The binder covered a largely helical surface of the NTP pyrophosphohydrolase MazG putative catalytic core domain-containing protein from Clostridium butyricum, a stretch of nonpolar side chains bordered by polar and charged ones. The starting design was a 67-residue minibinder with two helices, the first supplying most of the contacts. Structures and changes in binding were all predicted by a computational model, not measured.

Target sequence: MGFEFKKNDLEIKIAGNVFPIDYNEDFQNRCLEFSKKTMAMAEEIGNSSNDAEAVSKTCKYCKEATNTLLGDEKASEKIFANRQEKLTDCIDVISYIFEEVERYKNTEVNKIKNFAKKHTNSNNPQNRQQKRYGKKNR

Starting binder sequence: MDEESSRSIKKSIAIFAFKIAIRFFRLSGPPDPDGHSDDEDDWYEDKMEELGRRAQRIKRRARRKEE

Predicted starting complex, target first:
Amino acid sequence: MGFEFKKNDLEIKIAGNVFPIDYNEDFQNRCLEFSKKTMAMAEEIGNSSNDAEAVSKTCKYCKEATNTLLGDEKASEKIFANRQEKLTDCIDVISYIFEEVERYKNTEVNKIKNFAKKHTNSNNPQNRQQKRYGKKNR
Amino acid sequence: MDEESSRSIKKSIAIFAFKIAIRFFRLSGPPDPDGHSDDEDDWYEDKMEELGRRAQRIKRRARRKEE
């Protein structure tokens, strides 16, 4: 008898490309790395004396970050294959990745809550009293 | 004209970077499905506050230069 895991359900579609994401601890670590590097990049851009340098560095960073977040070294190359690389487009790709991951996360959280609801008697007086006291403790 | 656009672009990049950094930082933390420990909540809140303070400092610097 075989057990097989289903393919992950998170697929991010950008510019006619499909990028499957395994939403796991490795991906969460990539998000943390991205957050740290993005803060450093923001400070570096603030110190830049040249607008063209700031735009170029930001675009290069966004493309590298897109590859890292999507787990595909060629993701940005595929996304921009038939498109000029405008700063706003690079930024929009990053924002879109966040929105899709956030949507997926919220859906999975709702599944967990529904599962817990089935296994937890919501009429349990002890659980209700505990939650009330904990929330009202100011 | 390009100078004004350059300053606006740098400001927009900085604002985007801090906002998106905070957003992806939230994705990196453990989900809190209710009943999470207070210690983990404090750590997450401290990091969010730190990032928020840095963003406000950049906004204040930009506004002061404009005035």
């Amino acid at each position: 008898m075989g057990f097989e895991f289903k393919k992950n359900d998170l697929e991010i579609k950008i510019a006619g490309n499909v990028f499957p994401i395994d939403y796991n601890e490795d991906f969460q670590n990539r998000c943390l790395e991205f957050s740290k590097k993005t803060m450093a990049m923001a400070e570096e851009i603030g110190n830049s004396s040249n607008d063209a340098e700031a735009v170029s560095k930001t675009c290069k960073y966004c493309k590298e970050a897109t590859n890292t977040l999507l787990g595909d070294e060629k993701a940005s190359e595929k996304i921009f294959a038939n498109r000029q690389e405008k700063l706003t487009d690079c930024i929009d790709v990053i924002s879109y990745i966040f929105e899709e991951v956030e949507r997926y996360k919220n859906t999975e959280v709702n599944k967990i809550k529904n599962f817990a609801k089935k296994h937890t008697n919501s009429n349990n007086p002890q659980n209700r009293q505990q939650k009330r006291y904990g929330k009202k403790n100011r | 004209m390009d100078e004004e656009s350059s300053r606006s672009i740098k400001k927009s990049i900085a604002i985007f970077a801090f906002k998106i950094a905070i957003r992806f930082f939230r994705l990196s933390g453990p989900p809190d499905p209710d009943g999470h420990s207070d210690d983990e909540d404090d750590w997450y809140e401290d990091k969010m506050e730190e990032l928020g303070r840095r963003a406000q400092r950049i906004k204040r610097r930009a506004r002061r230069k404009e005035e």

Each step edited the working design, the best so far, and was compared with it. Edited residues are the binder's, and the residues they touch are the target's.

## Step 1: I13Y and F25W

Two first-helix side chains were enlarged: I13, which lay against I45, T58 and L87, and F25, which rested on L32. The variant came out behind in the prediction and was dropped. It could not be placed reliably on the target, perhaps because one or both larger rings lacked room.

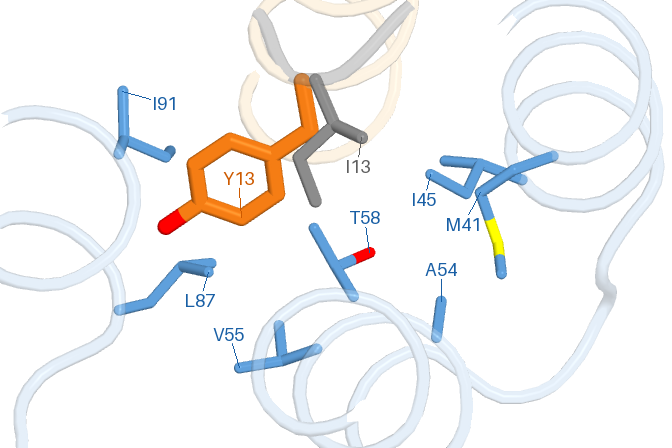
I13Y near target I45, T58 and L87, with the old side chain gray, the new one orange and target residues blue. Dashes in these pictures mark polar contacts in a single prediction; some don't hold up in repeat predictions, and the text doesn't count them.

## Step 2: S6Q and R54E

S6, in the first helix, hydrogen-bonded to D51; R54, in the second, touched M39 and formed a salt bridge with E43. The prediction came out about level, and the working design stayed. Q6 only grazed D51, and E54 kept just the M39 contact, suggesting that neither polar link was essential.

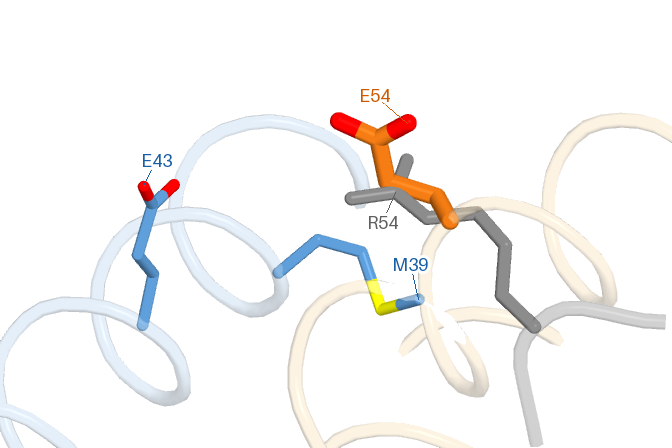
R54E beside target M39 and E43.

## Step 3: A62I and K65R

Neither A62 nor K65, near the end of the second helix, had a stable partner. This pair came out ahead in the prediction and was kept. I62 still lacked steady contact, but R65 hydrogen-bonded to the backbone of G46. Arginine's several donor groups suit an exposed carbonyl, although its contribution was not isolated.

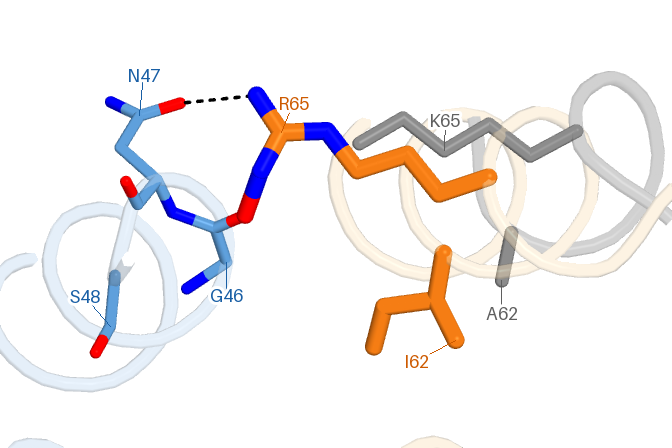
K65R and A62I near target G46, N47 and S48, with the old binder laid onto the new pose.

## Step 4: I20M, R23Q and F24Y

In the first helix, I20 touched F34 and I94, R23 lay on F98, and F24 nestled among C31, F34, L69, I97 and F98. The prediction put this variant far behind, and it was discarded. No dependable pose emerged. Burying tyrosine's hydroxyl among nonpolar residues may have been costly, but the other edits could also have contributed.

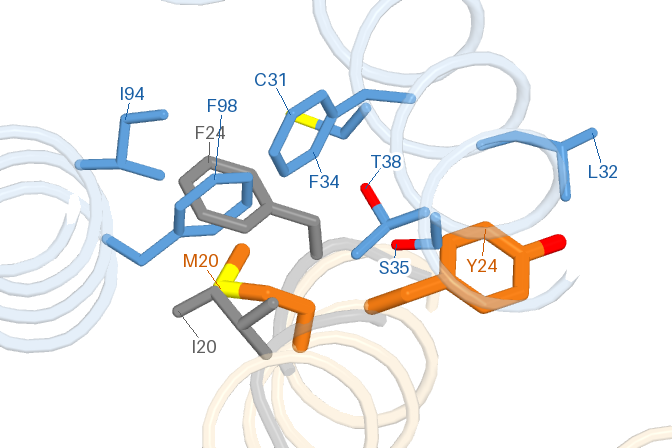
I20M and F24Y near target C31, F34, I94 and F98.

## Step 5: I20E and R23L

These edits replaced I20, against F34 and I94, and R23, against F98. They came out behind in the prediction and were not kept. The placement was again uncertain; a carboxylate would plausibly be a poor fit for the hydrophobic surroundings of position 20.

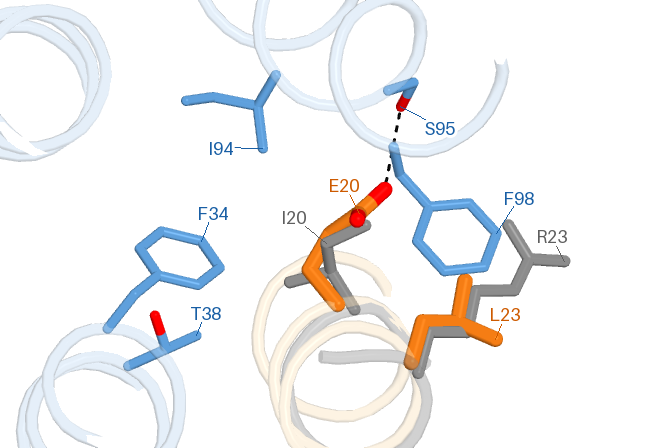
I20E and R23L near target F34, I94 and F98.

## Step 6: F24M and R61Y

F24 occupied the pocket around C31, F34 and F98, while R61, in the second helix, only brushed E43 and N47. In the prediction the variant fell behind, so it was set aside. M24 reached much of the same pocket, and the new tyrosine found no steady partner. The binder shifted, its A21 losing a backbone hydrogen bond to target S35. Flexible methionine may have fixed the pose less well than a rigid ring.

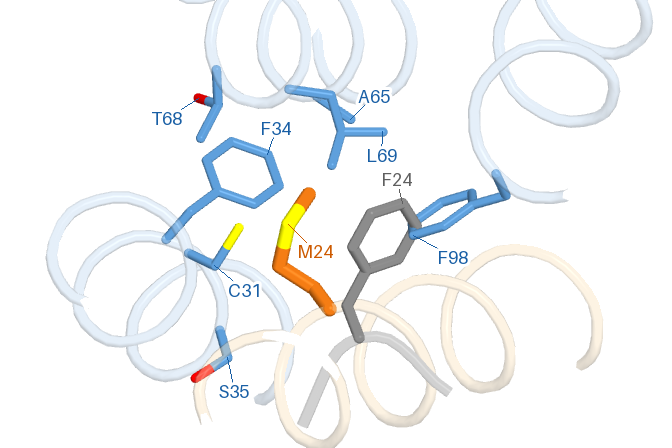
F24M among target C31, F34, L69 and F98.

## Step 7: K10I and R65S

K10 and R65 hydrogen-bonded to the backbone of S48 and G46, respectively. Their replacement came out behind in the prediction and was rejected. I10 leaned on I45, and S65 had no lasting contact. Both bonds were gone, a likely cost, since isoleucine's side chain has no donor and serine has little reach.

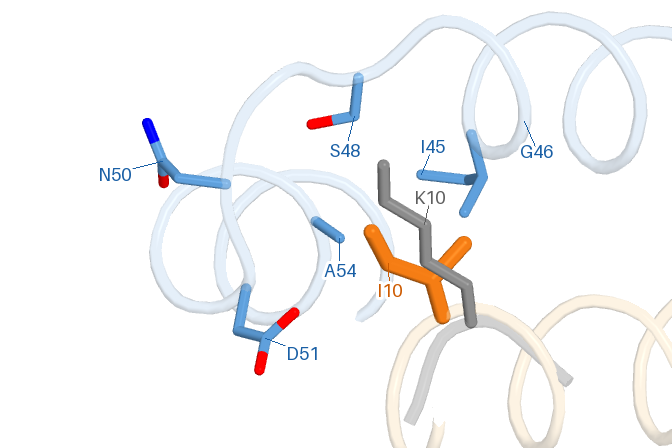
K10I near target I45, S48 and D51.

## Step 8: A17M, F18L and S28M

Along the first helix, A17 touched A42, F18 touched M39, and S28 lay against C31 and L32. The prediction placed the trio ahead, and all three were carried forward. M17 extended across T38, M41, A42, I45, T58 and Y61; L18 met M39 and A42; and M28 reached Y23, F27, Q28 and C31. The methionines probably filled space that the small residues had left open.

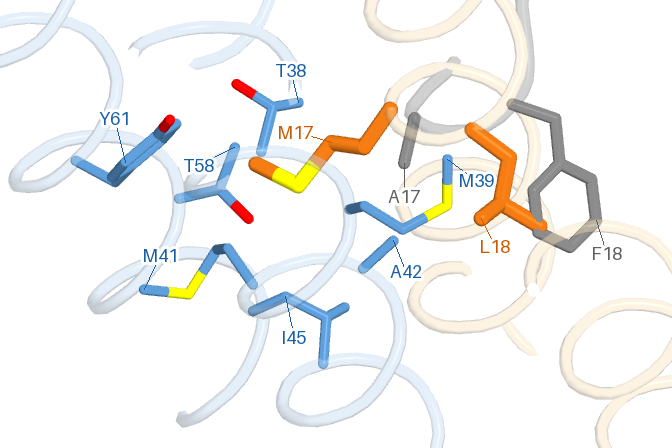
A17M and F18L near target T38, M39, A42 and I45.

## Step 9: M17F, D41Q and R54E

M17 filled the site between T38 and Y61, R54 rested on M39, and D41, in the second helix, had no regular partner. The predicted result was essentially a tie, leaving the working design unchanged. F17 kept methionine's contacts and added C62, E54 stayed on M39, and Q41 remained unengaged. Position 17 apparently accepted either large nonpolar residue.

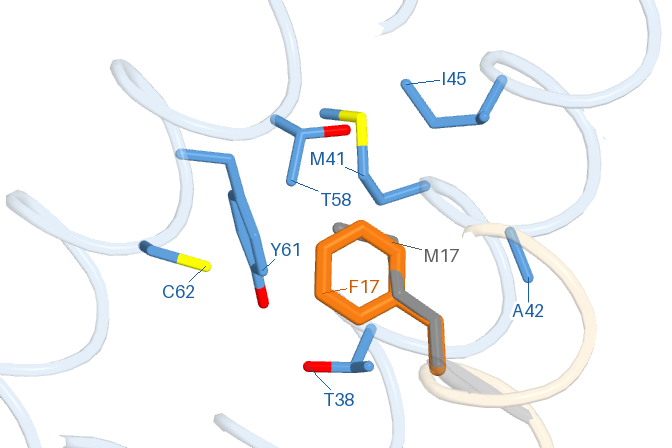
M17F among target T38, M41, I45, Y61 and C62.

## Step 10: G29R and G52E

G29, in the loop between the helices, just reached K105; G52, in the second helix, had no steady contact. The edited design came out ahead in the prediction and became the working design. R29 hydrogen-bonded to K105 through its backbone, while E52 stayed off the interface. Replacing the glycines may have stiffened the loop or stabilized the helix.

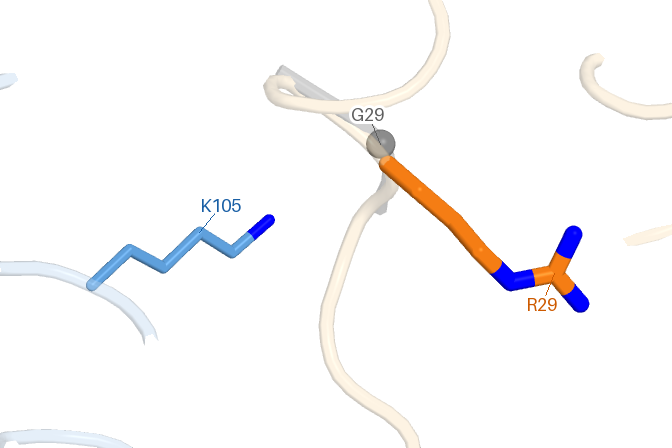
G29R beside target K105.

## Step 11: I9R, F25S and R65N

I9 lay on D51, F25 touched L32 and S35 with a backbone hydrogen bond to the latter, and R65 now only skimmed N47. These edits came out behind in the prediction and were dropped. R9 touched D51 without a salt bridge, and N65 had no stable partner. S25 added a hydrogen bond to S35 but left L32, possibly a poor exchange for nonpolar packing.

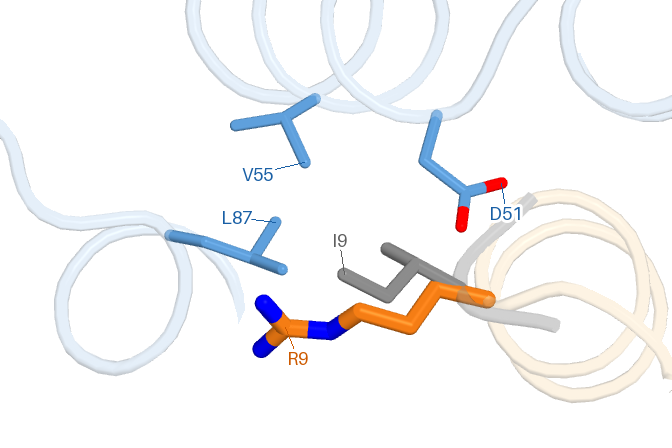
I9R near target D51, V55 and L87.

## Step 12: I13A and L27Q

I13 pressed against I45, A54, V55, T58 and L87. L27 covered F98, V101 and E102, its backbone hydrogen-bonding to K105. Together the edits came out ahead in the prediction and were adopted. A13 made only glancing contact, whereas Q27 retained leucine's contacts and added a hydrogen bond to the backbone of F98. Binder R7 also gained a salt bridge with target D51, so the smaller residue at 13 may have let the helix settle differently.

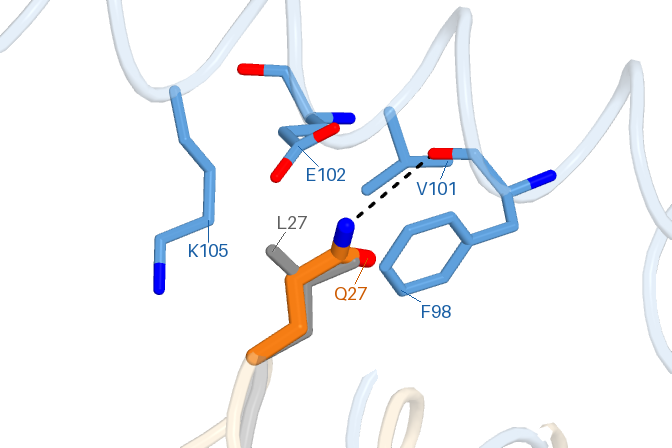
L27Q against target F98, V101, E102 and K105.

## Step 13: K19E, I22V and L51F

K19 had no steady partner, I22 sat on M39, and L51, in the second helix, grazed M39. The variant came out neither ahead nor behind in the prediction and was not retained. F51 spread over S35, K36 and M39, V22 nearly lost M39, and E19 remained free. Gains and losses may have cancelled.

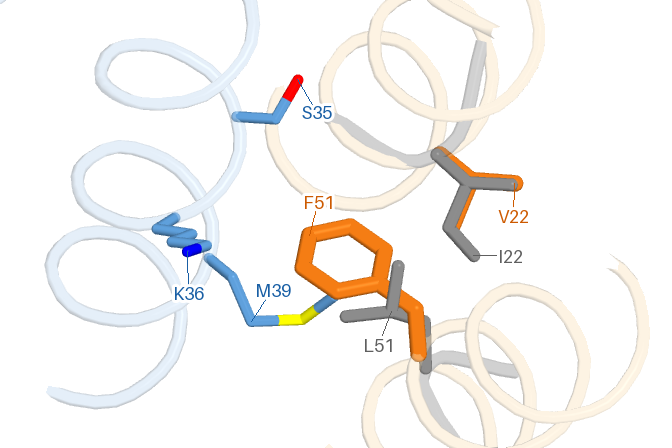
L51F and I22V near target S35, K36 and M39.

## Step 14: F16W, Q27L and K59A

F16 touched I91 and I94; Q27 lay on F98, V101 and E102, hydrogen-bonding to F98 and K105; and K59, in the second helix, lacked a stable contact. This combination moved ahead in the prediction and was kept. W16 added packing on C62 and a hydrogen bond to S95, as befits a broad ring bearing a donor. L27 gave up the F98 hydrogen bond, suggesting that it was dispensable, and A59 remained unengaged.

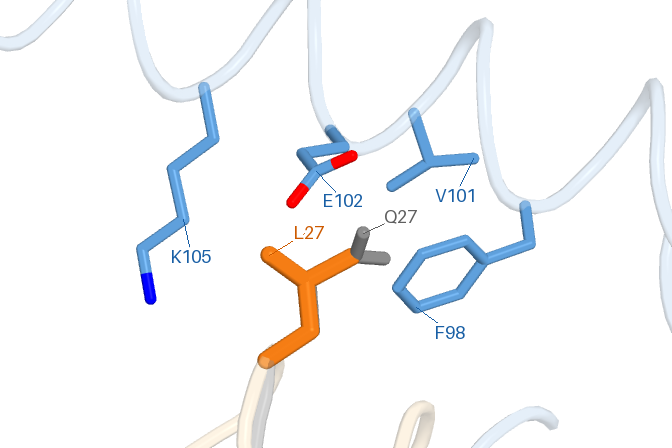
Q27L against target F98, V101, E102 and K105.

## Step 15: K10R, Q56E and R63F

K10 touched I45 and A54, hydrogen-bonded to the backbone of S48 and formed a salt bridge with D51. Q56 and R63, in the second helix, had no steady partners. The prediction left this variant behind, and it was discarded. R10 bonded to the backbone of G46 instead, while E56 and F63 stayed unengaged. Binder positions 7 and 10 both lost their salt bridges to target D51, a plausible cost.

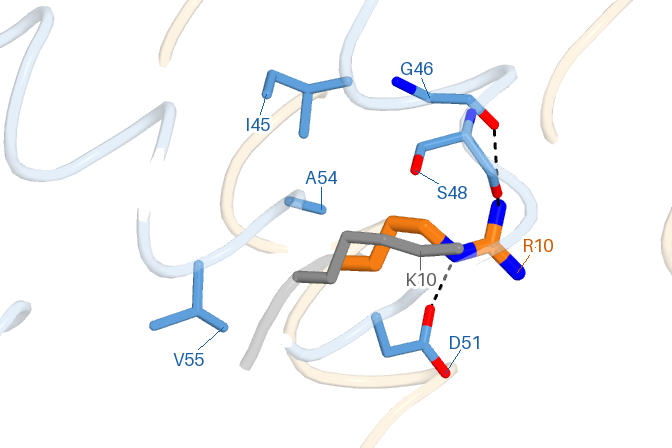
K10R near target G46, S48 and D51.

## Step 16: M1D and A13I

M1, at the binder's tip, had no regular contact, and A13 brushed T58 and L87. The pair came out behind in the prediction and was not adopted. D1 stayed free, while I13 regained its broad packing, but binder S6 and R7 lost target D51. The added bulk may have displaced that end of the helix.

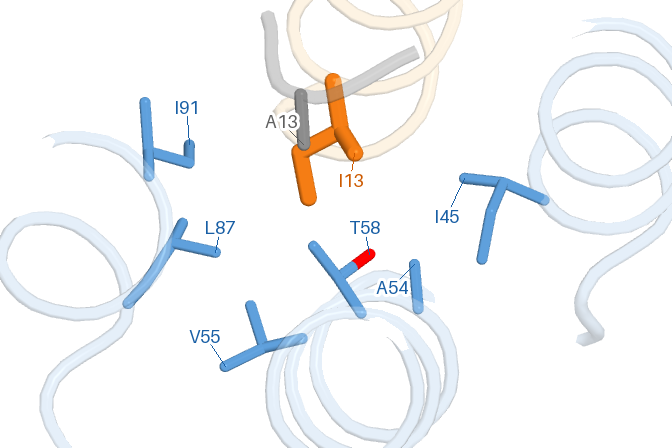
A13I among target I45, A54, V55, T58 and L87.

## Step 17: K10R and A13I

K10 linked to S48 and D51, and A13 sat lightly by T58 and L87. Combined, the edits came out behind in the prediction, and the working design stood. R10 preserved both polar links, and I13 touched I45, T58 and L87. Binder R7 again lost its salt bridge to target D51, which may have outweighed the added packing.

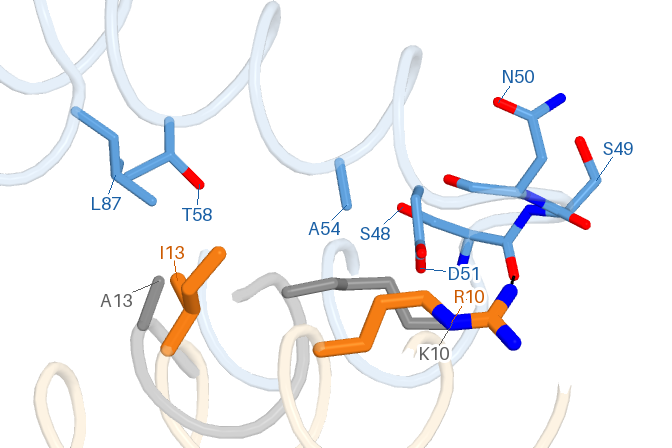
K10R and A13I near target S48, D51, T58 and L87.

## The resulting design

The best design was that of step 14, which came out far ahead of the start in the prediction, with a confidently modelled interface. It carried I13A, F16W, A17M, F18L, S28M, G29R, G52E, K59A, A62I and K65R.

Final binder sequence: MDEESSRSIKKSAAIWMLKIAIRFFRLMRPPDPDGHSDDEDDWYEDKMEELERRAQRIARRIRRREE

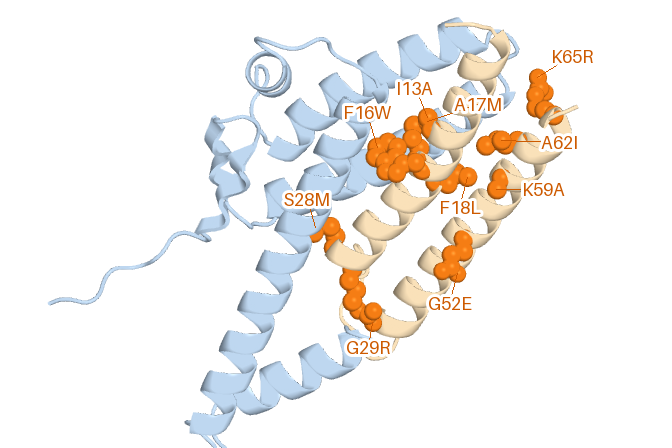
The whole final complex, with the target pale blue, the binder pale orange and side chains that differ from the start as orange spheres.

The predictions favored a first helix with a hydrophobic face: W16 against target I91, I94 and S95; methionine or phenylalanine at 17 against target T38 to I45; I20 and F24 around target F34 and F98; and F25 and M28 near target L32. Binder position 27 accepted leucine or glutamine. At the polar edge, they favored binder R7 and K10 beside target D51, a small residue at 13, and binder R65 reaching the backbone of target G46 or N47.

Because edits came in groups, these preferences remain inferences. The predictions disfavored variants with bulk at binder position 13, charge at 20, or replacements for K10, F24, F25 or R65, and additional contacts alone did not ensure better predicted binding.